Designing an antibody against a polar loop and its aromatic neighbours

How can an antibody hold a surface where charges, exposed backbone and aromatic rings lie side by side? Polar groups need new partners when they lose their water, while rings need close packing. That was the problem posed by a loop and its flanking helices on a putative IS4/5 family transposase from Burkholderiaceae.

The target sequence was: MIKIPLSDDAWMHVEHLFREPQSPRGRPRRAPREILDAILWIQQSGEKWHRLPASFPPQQTCYARYIAWRRSGALERAIELLGTRQCGDGRA

The starting antibody Fv was: VH: QVQLQQSGPRLVRPSQTLSLTCAISGDSISSNTNWWNWIRQSPSRGLEWLGYTFVGYSSKNDYAVSVKSRITVNPDTSRNQFTLQLNSVTPEDTALYYCARESIAHGMDYWGQGTLVTVSS VL: QSALTQPASVSGSPGQSITISCTGTSSDIGDHDFVSWYQQHPDKAPKVLLYYVSERPSGVSSRFSGSKSGNTASLTISGLQAEDQADYHCSSYGSSNMLVFGGGTKLTVL

Predicted starting complex, target first:
Amino acid sequence: MIKIPLSDDAWMHVEHLFREPQSPRGRPRRAPREILDAILWIQQSGEKWHRLPASFPPQQTCYARYIAWRRSGALERAIELLGTRQCGDGRA
Amino acid sequence: QVQLQQSGPRLVRPSQTLSLTCAISGDSISSNTNWWNWIRQSPSRGLEWLGYTFVGYSSKNDYAVSVKSRITVNPDTSRNQFTLQLNSVTPEDTALYYCARESIAHGMDYWGQGTLVTVSS
Amino acid sequence: QSALTQPASVSGSPGQSITISCTGTSSDIGDHDFVSWYQQHPDKAPKVLLYYVSERPSGVSSRFSGSKSGNTASLTISGLQAEDQADYHCSSYGSSNMLVFGGGTKLTVL
């Protein structure tokens, strides 16, 4: 089970899968991280997308990124990397 | 290829429990990405969602208000199937019952074959 | 009764386009895009045609398209064919965590 919201350390391990080509600087990287938080929250809670808490980015934005990242394989790879690290910690 | 195969009795007496099973092949009930639903259909009410089970890191069930006091949907991960139990049935529960997979992309993309259940003495 | 309102029937001739509406409240339709459409032939289970208002699953013809304006979602079928004769159902989520369906629309292809 992956801890949400992602810690800085957890995010750093998967950030490269979601890096925008033109601007890795302090502009909009928080959006990919917050969107990943929302996707993981949906998958782990069993809640439907229309129930996404307003504290996350807008549903339409999160859903569109979910579809794109699922299709590209980035989401599956990120979950795999986060699960390997978090699973060990979660057992403690 | 995902398939949902339904089984269970087609005739149930009033006041008894309606029990149906949906067996899943080609996918896992524990996928973290799918909701496993029961829906029924009758001429008077059309399609009516009854409830789902979700099996993931956290498990969750939810049920339609109209049946919430009488319904249970149970996953069985070892057999890769889920069941509907509807208690205290009346003739108004006569309907064609379907199980369906609801993907996280928000469609019921695979349905069982349907089971017509008659509630009658 | 259904929480989502659809016309009871529509008809069209081969090659024409038709549109089926699905109307609810702002919480049913207007405030989110989790609206789906299902096709159901006689004696068969429903089959998903569209989800998320306008997305088509693999294998669904581009003749089926969807849109939403205000509290109304619409299914448009272009280039009508005889096999399109079926019942069509919309679905969405209500103000609670309940999935709701429209009453269904019988499409007759003349």
């Amino acid at each position: 089970m992956i801890k949400i919201p992602l810690s800085d350390d957890a995010w750093m391990h998967v950030e490269h899968l979601f890096r925008e080509p033109q601007s890795p600087r302090g502009r909009p990287r928080r959006a990919p991280r917050e969107i990943l938080d929302a996707i993981l929250w949906i998958q782990q809670s069993g809640e439907k997308w229309h129930r996404l808490p307003a504290s996350f980015p807008p549903q339409q934005t999160c859903y569109a990124r979910y579809i794109a990242w699922r299709r590209s394989g980035a989401l599956e790879r990120a979950i795999e990397l986060l699960g390997t690290r978090q699973c060990g910690d979660g057992r403690a | 290829q995902v398939q949902l195969q339904q089984s269970g009795p087609r005739l149930v007496r009033p006041s008894q429990t309606l029990s149906l099973t949906c067996a899943i092949s080609g996918d896992s009930i524990s996928s973290n990405t799918n909701w496993w639903n029961w829906i029924r259909q009758s001429p008077s009410r059309g399609l009516e969602w009854l409830g789902y089970t979700f099996v993931g890191y956290s498990s969750k069930n939810d049920y339609a208000v109209s049946v919430k006091s009488r319904i249970t949907v149970n996953p069985d991960t070892s057999r890769n199937q889920f069941t509907l139990q509807l208690n205290s049935v009346t003739p108004e529960d006569t309907a064609l019952y379907y199980c369906a997979r609801e993907s996280i992309a928000h469609g019921m993309d695979y349905w069982g074959q349907g089971t017509l259940v008659t509630v009658s003495s | 009764q259904s929480a989502l309102t659809q016309p009871a029937s529509v008809s069209g001739s081969p090659g024409q386009s038709i549109t089926i509406s699905c109307t609810g409240t702002s919480s049913d339709i207007g405030d989110h895009d989790f609206v789906s459409w299902y096709q159901q032939h006689p004696d068969k289970a429903p089959k998903v045609l569209l989800y998320y208002v306008s997305e088509r699953p693999s294998g669904v013809s581009s003749r089926f398209s969807g849109s939403k304006s205000g509290n109304t979602a619409s299914l448009t079928i272009s280039g009508l064919q005889a096999e399109d004769q079926a019942d069509y159902h919309c679905s969405s989520y209500g103000s609670s965590n309940m999935l709701v369906f429209g009453g269904g629309t019988k499409l007759t292809v003349l």

All structures here were computed, and each outcome reflects a prediction about the interface, with no affinity measured. Numbering runs sequentially along each chain. Antibody residues carry the label VH or VL, and unlabelled residues belong to the target.

In the starting model, VH W35, VH Y52 and VL Y93 surrounded K48 in the target loop, and VH E102 paired with its charge. CDR-H3 reached W49 and the helical residues Y63 and Y66. Each mutant was compared with its parent, the best design up to that point.

VH Y52N/VL Y93R ranked far worse than the starting design. These tyrosines, in CDR-H2 and CDR-L3, had both rested against K48, and VL Y93 had also hydrogen-bonded to it. The mutant could not be placed reliably. Removing two rings and bringing a positive charge near a lysine offered a plausible explanation.

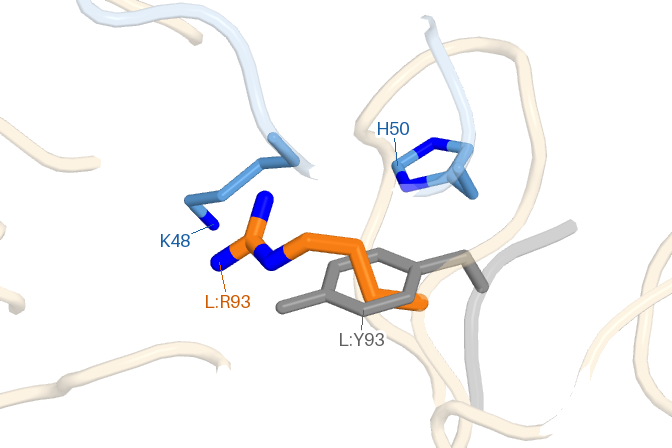
VL Y93R is laid onto the parent's pose near K48 and H50, with the old side chain gray, the new one orange and target residues blue. These views use one predicted model apiece and draw its polar contacts as dashes; only those that persist from model to model count as bonds in the text.

VH F54T/S58H, both in CDR-H2, was predicted to be deleterious. In the parent, the phenylalanine covered G46 and the serine hydrogen-bonded to the Q44 backbone. No dependable pose emerged, but threonine may have covered the glycine poorly, or histidine may have crowded the backbone.

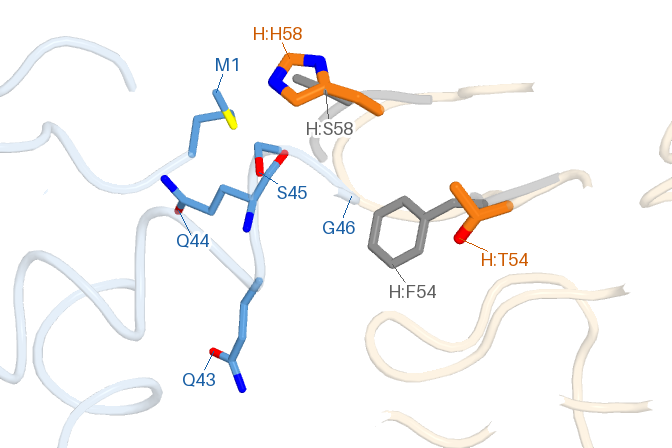
VH S58H and VH F54T are shown with M1, Q43, Q44, S45 and G46.

VH S58Y/VL D33N was predicted to destabilize the complex greatly. It replaced two hydrogen-bonding residues, the serine at the Q44 backbone and the CDR-L1 aspartate at Q60. With the mutant's placement uncertain, the effects of added bulk and lost charge could not be separated.

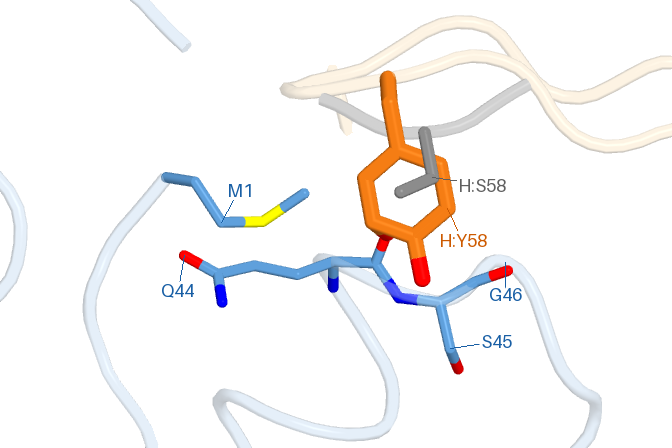
VH S58Y is shown with M1, Q44, S45 and G46.

VH T33Q/VL P57E ranked better and became the parent. In CDR-H1, threonine had only grazed Q43, whereas the longer glutamine reached Y66 with a hydrogen bond. VL position 57, in CDR-L2, made no lasting contact before or after. The new bond was the visible explanation, although neither mutation was tested alone.

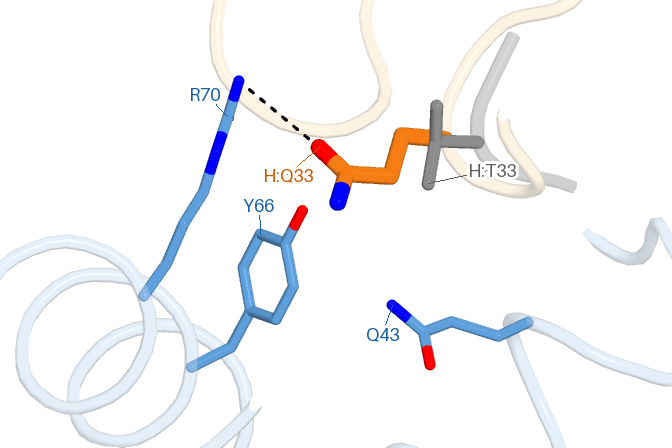
VH T33Q is shown with Q43, Y66 and R70.

For VL Y93V/S95T, in CDR-L3, the prediction was neutral. Valine kept the tyrosine's contact with H50 but lost K48. Meanwhile VL T95 made a backbone hydrogen bond to R51, where serine had been unengaged, and VL N97 made one to K48. These gains may have offset the missing ring, and the parent was kept.

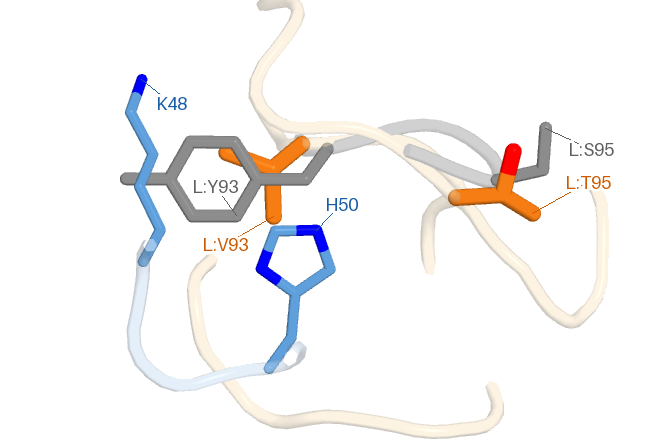
VL Y93V and VL S95T are shown with K48 and H50.

VH Y57E/A105V ranked worse. In CDR-H2, glutamate kept the tyrosine's contact with M1 and bonded to its backbone, but gave up Q44. In CDR-H3, valine retained alanine's backbone hydrogen bond to Y63 and added packing against Y66, I67 and R70. The pose shifted, perhaps to make room for the branched side chain.

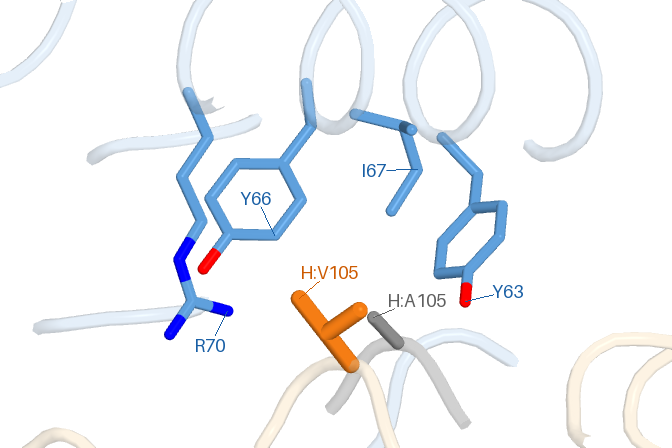
VH A105V is shown with Y63, Y66, I67 and R70.

VL Y51F/S96D left the ranking about where it was. The framework tyrosine had only brushed Y63, and phenylalanine brushed Y63 and I67. In CDR-L3, aspartate preserved serine's hydrogen bond to H50, understandably for a bond made through the backbone. VH I104 lost its packing against W49 with no evident net cost.

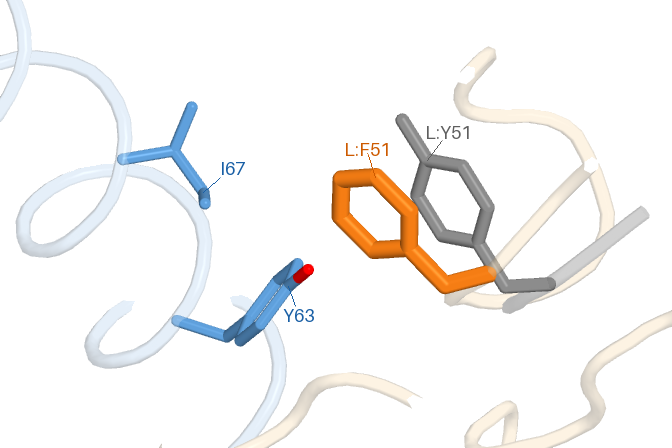
VL Y51F is shown with Y63 and I67.

VH E102Q/VL N97Y was predicted to be neutral. The CDR-H3 salt bridge to K48 gave way to a hydrogen bond with R71. In CDR-L3, asparagine had engaged E47 and K48, but tyrosine lay against Y66, I67 and R70. The antibody had adopted a different pose, so the tie said little about the salt bridge's value in the original one.

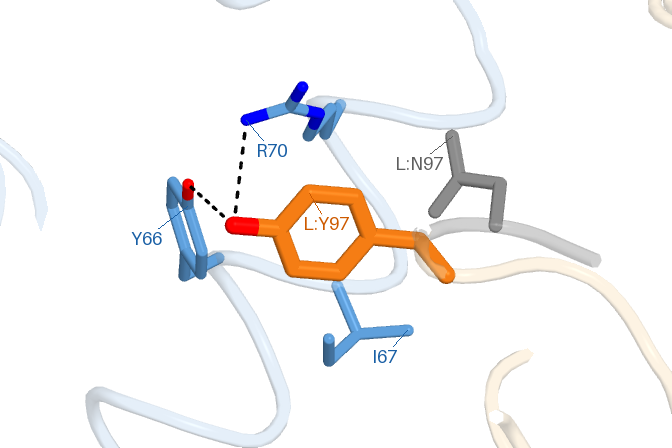
VL N97Y is shown with Y66, I67 and R70, with the parent laid onto the new pose.

VH Q33S/Y57S ranked about level with the parent. VH S33 lost the bond to Y66 and merely skimmed Q43, while VH S57 still contacted M1 and Q44. Elsewhere, VL D33 regained a hydrogen bond to Q60 and VH Y52 lost its packing against K48. Apparently neither the glutamine's bond nor the ring at VH 57 was indispensable.

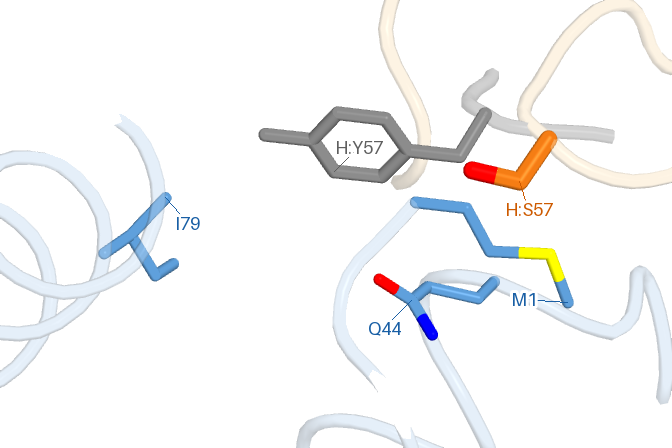
VH Y57S is shown with M1, Q44 and I79.

VH E102G/VL Y93F was predicted to be strongly deleterious. The parent's glutamate had paired with K48 and its tyrosine had lain against K48 and H50, but the mutant found no reliable pose. Since even valine had been tolerated at VL 93, suspicion fell on glycine, which removed a charge partner and may have loosened CDR-H3.

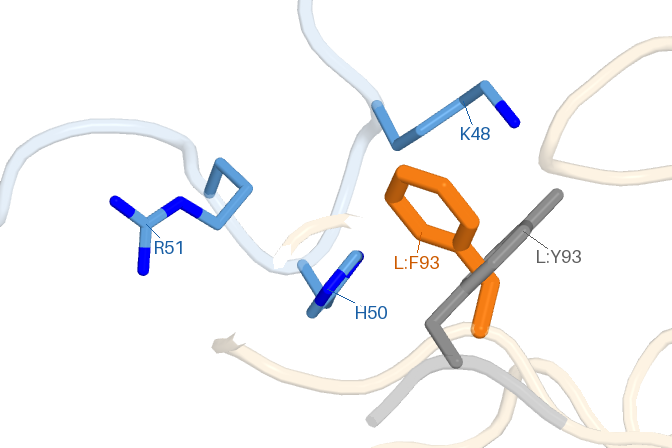
VL Y93F is laid onto the parent's pose beside K48, H50 and R51.

VH S58L/VL Y52W was predicted to destabilize the complex. Leucine, lacking a hydroxyl, lost the Q44 backbone bond and hardly reached Q44 or S45. In CDR-L2, tryptophan extended the tyrosine's Y63 contact to W49, Q59 and Q60. VL N97 gained contact with R51, but VL F34 lost Y63. The broader packing apparently did not repay the losses.

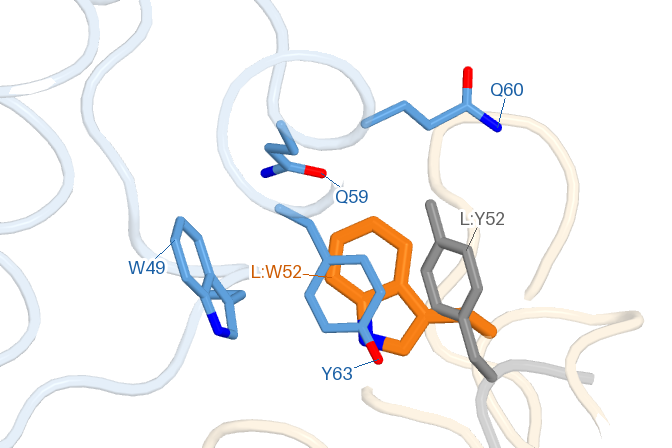
VL Y52W is shown with W49, Q59, Q60 and Y63.

With VL Y52M/Y93R, the design ranked far worse. Rings that had met Y63, K48 and H50 were gone, and the new contacts could not be assigned with confidence. Arginine at VL 93 had now accompanied two large losses, consistent with repulsion near K48, though each time another tyrosine was also removed.

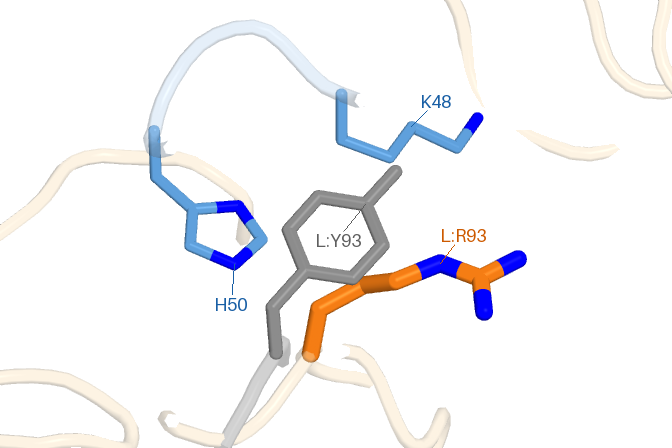
VL Y93R is shown with K48 and H50.

VH S58L/A105Y was predicted to be highly deleterious. Leucine traded the Q44 hydrogen bond for contact with M1, and tyrosine traded the backbone bond to Y63 for contact with Y66 and R70. New VL N97 contacts with H50 and R51 did not rescue it. Both sites seemed to suit small residues that allowed close hydrogen bonding.

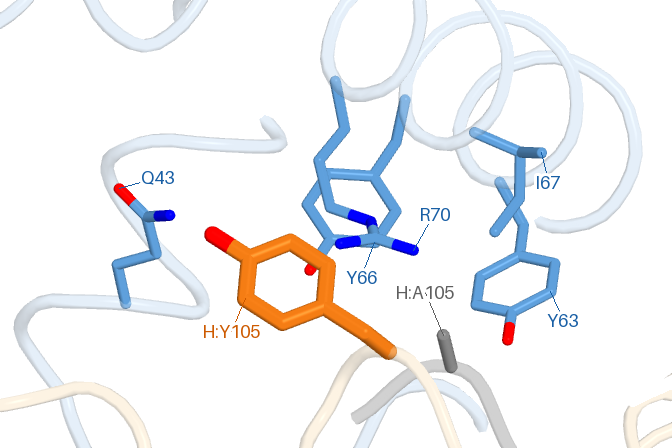
VH A105Y is shown with Q43, Y63, Y66, I67 and R70.

VH A105D/VL Y93Q ranked worse. Aspartate met Y66 and formed a salt bridge with R70, and VH S58 gained a bond to the S45 backbone. However, CDR-H3 lost its backbone bonds to Y63 and W49, and glutamine scarcely reached the tyrosine's partners, K48 and H50. The new charge pair was probably too little compensation.

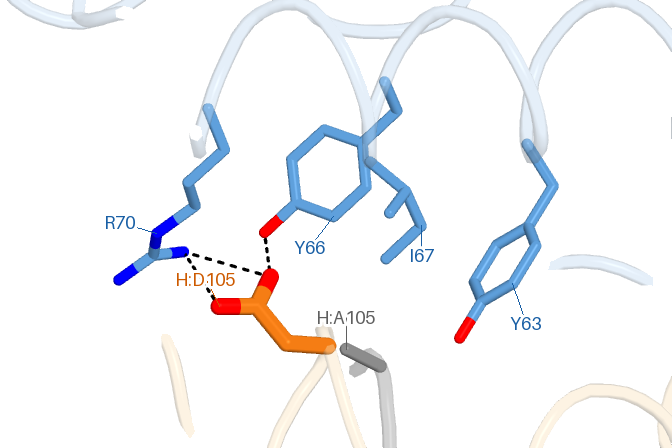
VH A105D is shown with Y63, Y66, I67 and R70.

The prediction for VH F54N/VL F34L was deleterious. The VH ring had covered G46, and the VL ring, in CDR-L1, had nestled against W49, H50 and Y63. The antibody now sat differently, with asparagine at S72 and leucine at A64, suggesting that one or both rings had helped set its orientation.

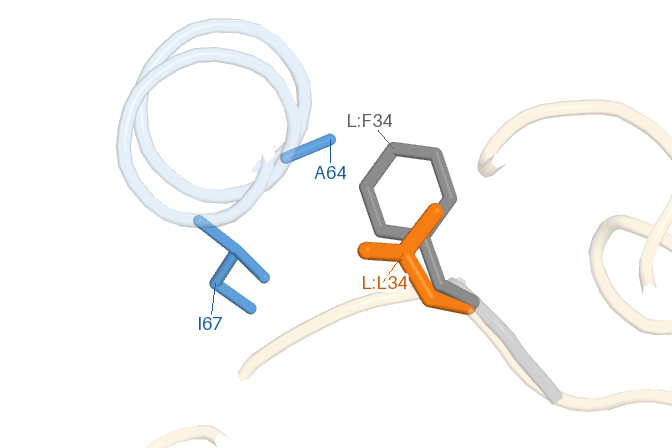
VL F34L is shown with A64 and I67, with the parent laid onto the new pose.

VH F54Y/VL M98P was predicted to stabilize the complex and was carried forward. Tyrosine kept a ring over G46 while adding packing against Q43 and a hydrogen bond to its backbone. In CDR-L3, proline met K48, where methionine had made no consistent contact. Elsewhere, VH Y52 bonded to the G46 backbone, framework VH D62 paired with R51, and VL Y93 reached W49. The added hydroxyl and a stiffer loop could both have contributed.

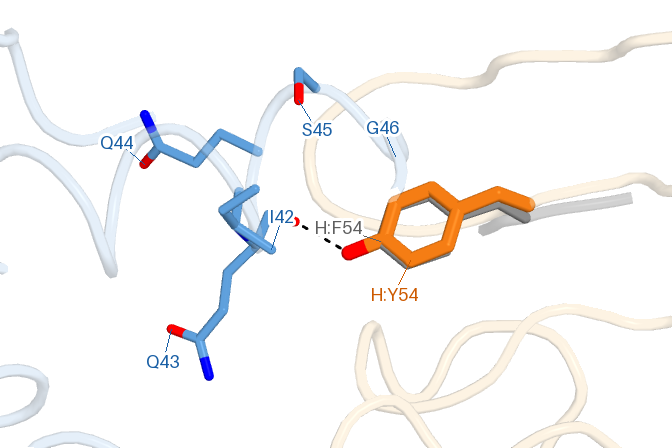
VH F54Y is shown with I42, Q43, Q44, S45 and G46.

VH W35Y/H106T was predicted to be beneficial, making it the new parent. In CDR-H1, tyrosine preserved tryptophan's packing along G46, E47 and K48, but the hydrogen bond moved from the backbone of G46 to that of E47. In CDR-H3, neither the parent's histidine nor the threonine held a steady contact. Tyrosine may have fitted the loop better, though the contacts did not settle the cause.

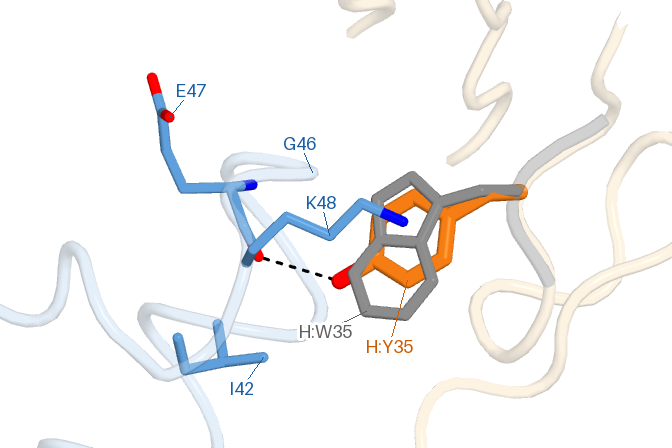
VH W35Y is shown with I42, G46, E47 and K48.

VH A105Y/VL D33N ranked far worse. Tyrosine kept the backbone bond to Y63, lay against Y63, Y66, I67 and R70, and hydrogen-bonded to R70. However, asparagine lost aspartate's bond to Q60, and packing was lost between VH Y57 and M1 and between VH I104 and W49. Bulk at VH 105 may have disturbed the wider fit even with its own bond intact, though the VL mutation could have shared the blame.

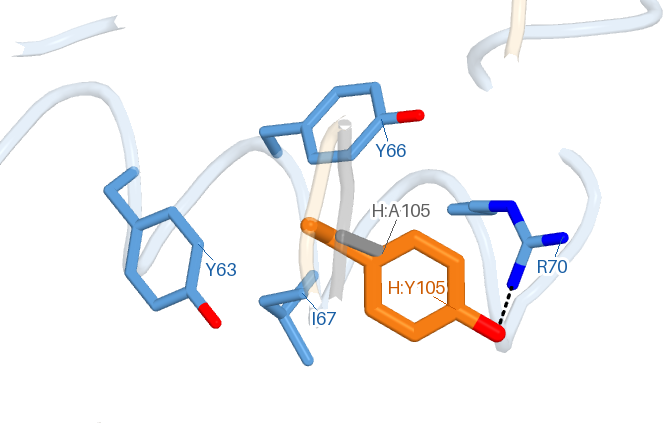
VH A105Y is shown with Y63, Y66, I67 and R70.

The best design overall therefore carried VH T33Q/W35Y/F54Y/H106T and VL P57E/M98P. It ranked far better than the start, and its interface was predicted with confidence.

Its sequence was: VH: QVQLQQSGPRLVRPSQTLSLTCAISGDSISSNQNYWNWIRQSPSRGLEWLGYTYVGYSSKNDYAVSVKSRITVNPDTSRNQFTLQLNSVTPEDTALYYCARESIATGMDYWGQGTLVTVSS VL: QSALTQPASVSGSPGQSITISCTGTSSDIGDHDFVSWYQQHPDKAPKVLLYYVSERESGVSSRFSGSKSGNTASLTISGLQAEDQADYHCSSYGSSNPLVFGGGTKLTVL

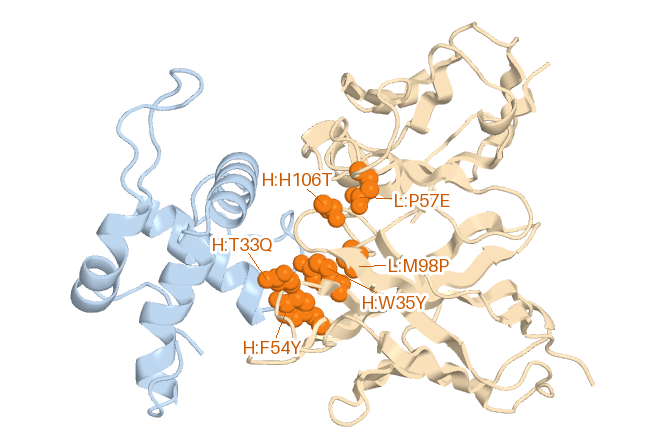
The whole final complex is shown with the target pale blue, the antibody pale orange and the side chains that differ from the start as orange spheres.

What, then, did this target want? The predictions favored rings that could also hydrogen-bond to the backbone between Q43 and E47, as tyrosines at VH 35, 52 and 54 did, with a small serine at VH 58. They favored complementary charges around the loop: VH K60 for E47, VH E102 for K48 and VH D62 for R51. Tyrosine at VL 93 and proline at VL 98 completed the packing around K48, although valine was tolerated at the former. Across the target's aromatic patch, the favored design used hydrophobic VH I104, the rings of VL F34 and VL Y52, and backbone hydrogen bonds from CDR-H3, with VL D33 bonding to nearby Q60.

Because mutations came in pairs, the warnings remained inferences. The predictions disfavored mutants with larger residues at VH 58 or VH 105, arginine at VL 93, asparagine at VL 33, glycine at VH 102, or no ring at VH 54. VH A105 gave the clearest lesson: every replacement touched more of the target, yet every mutant carrying one ranked worse.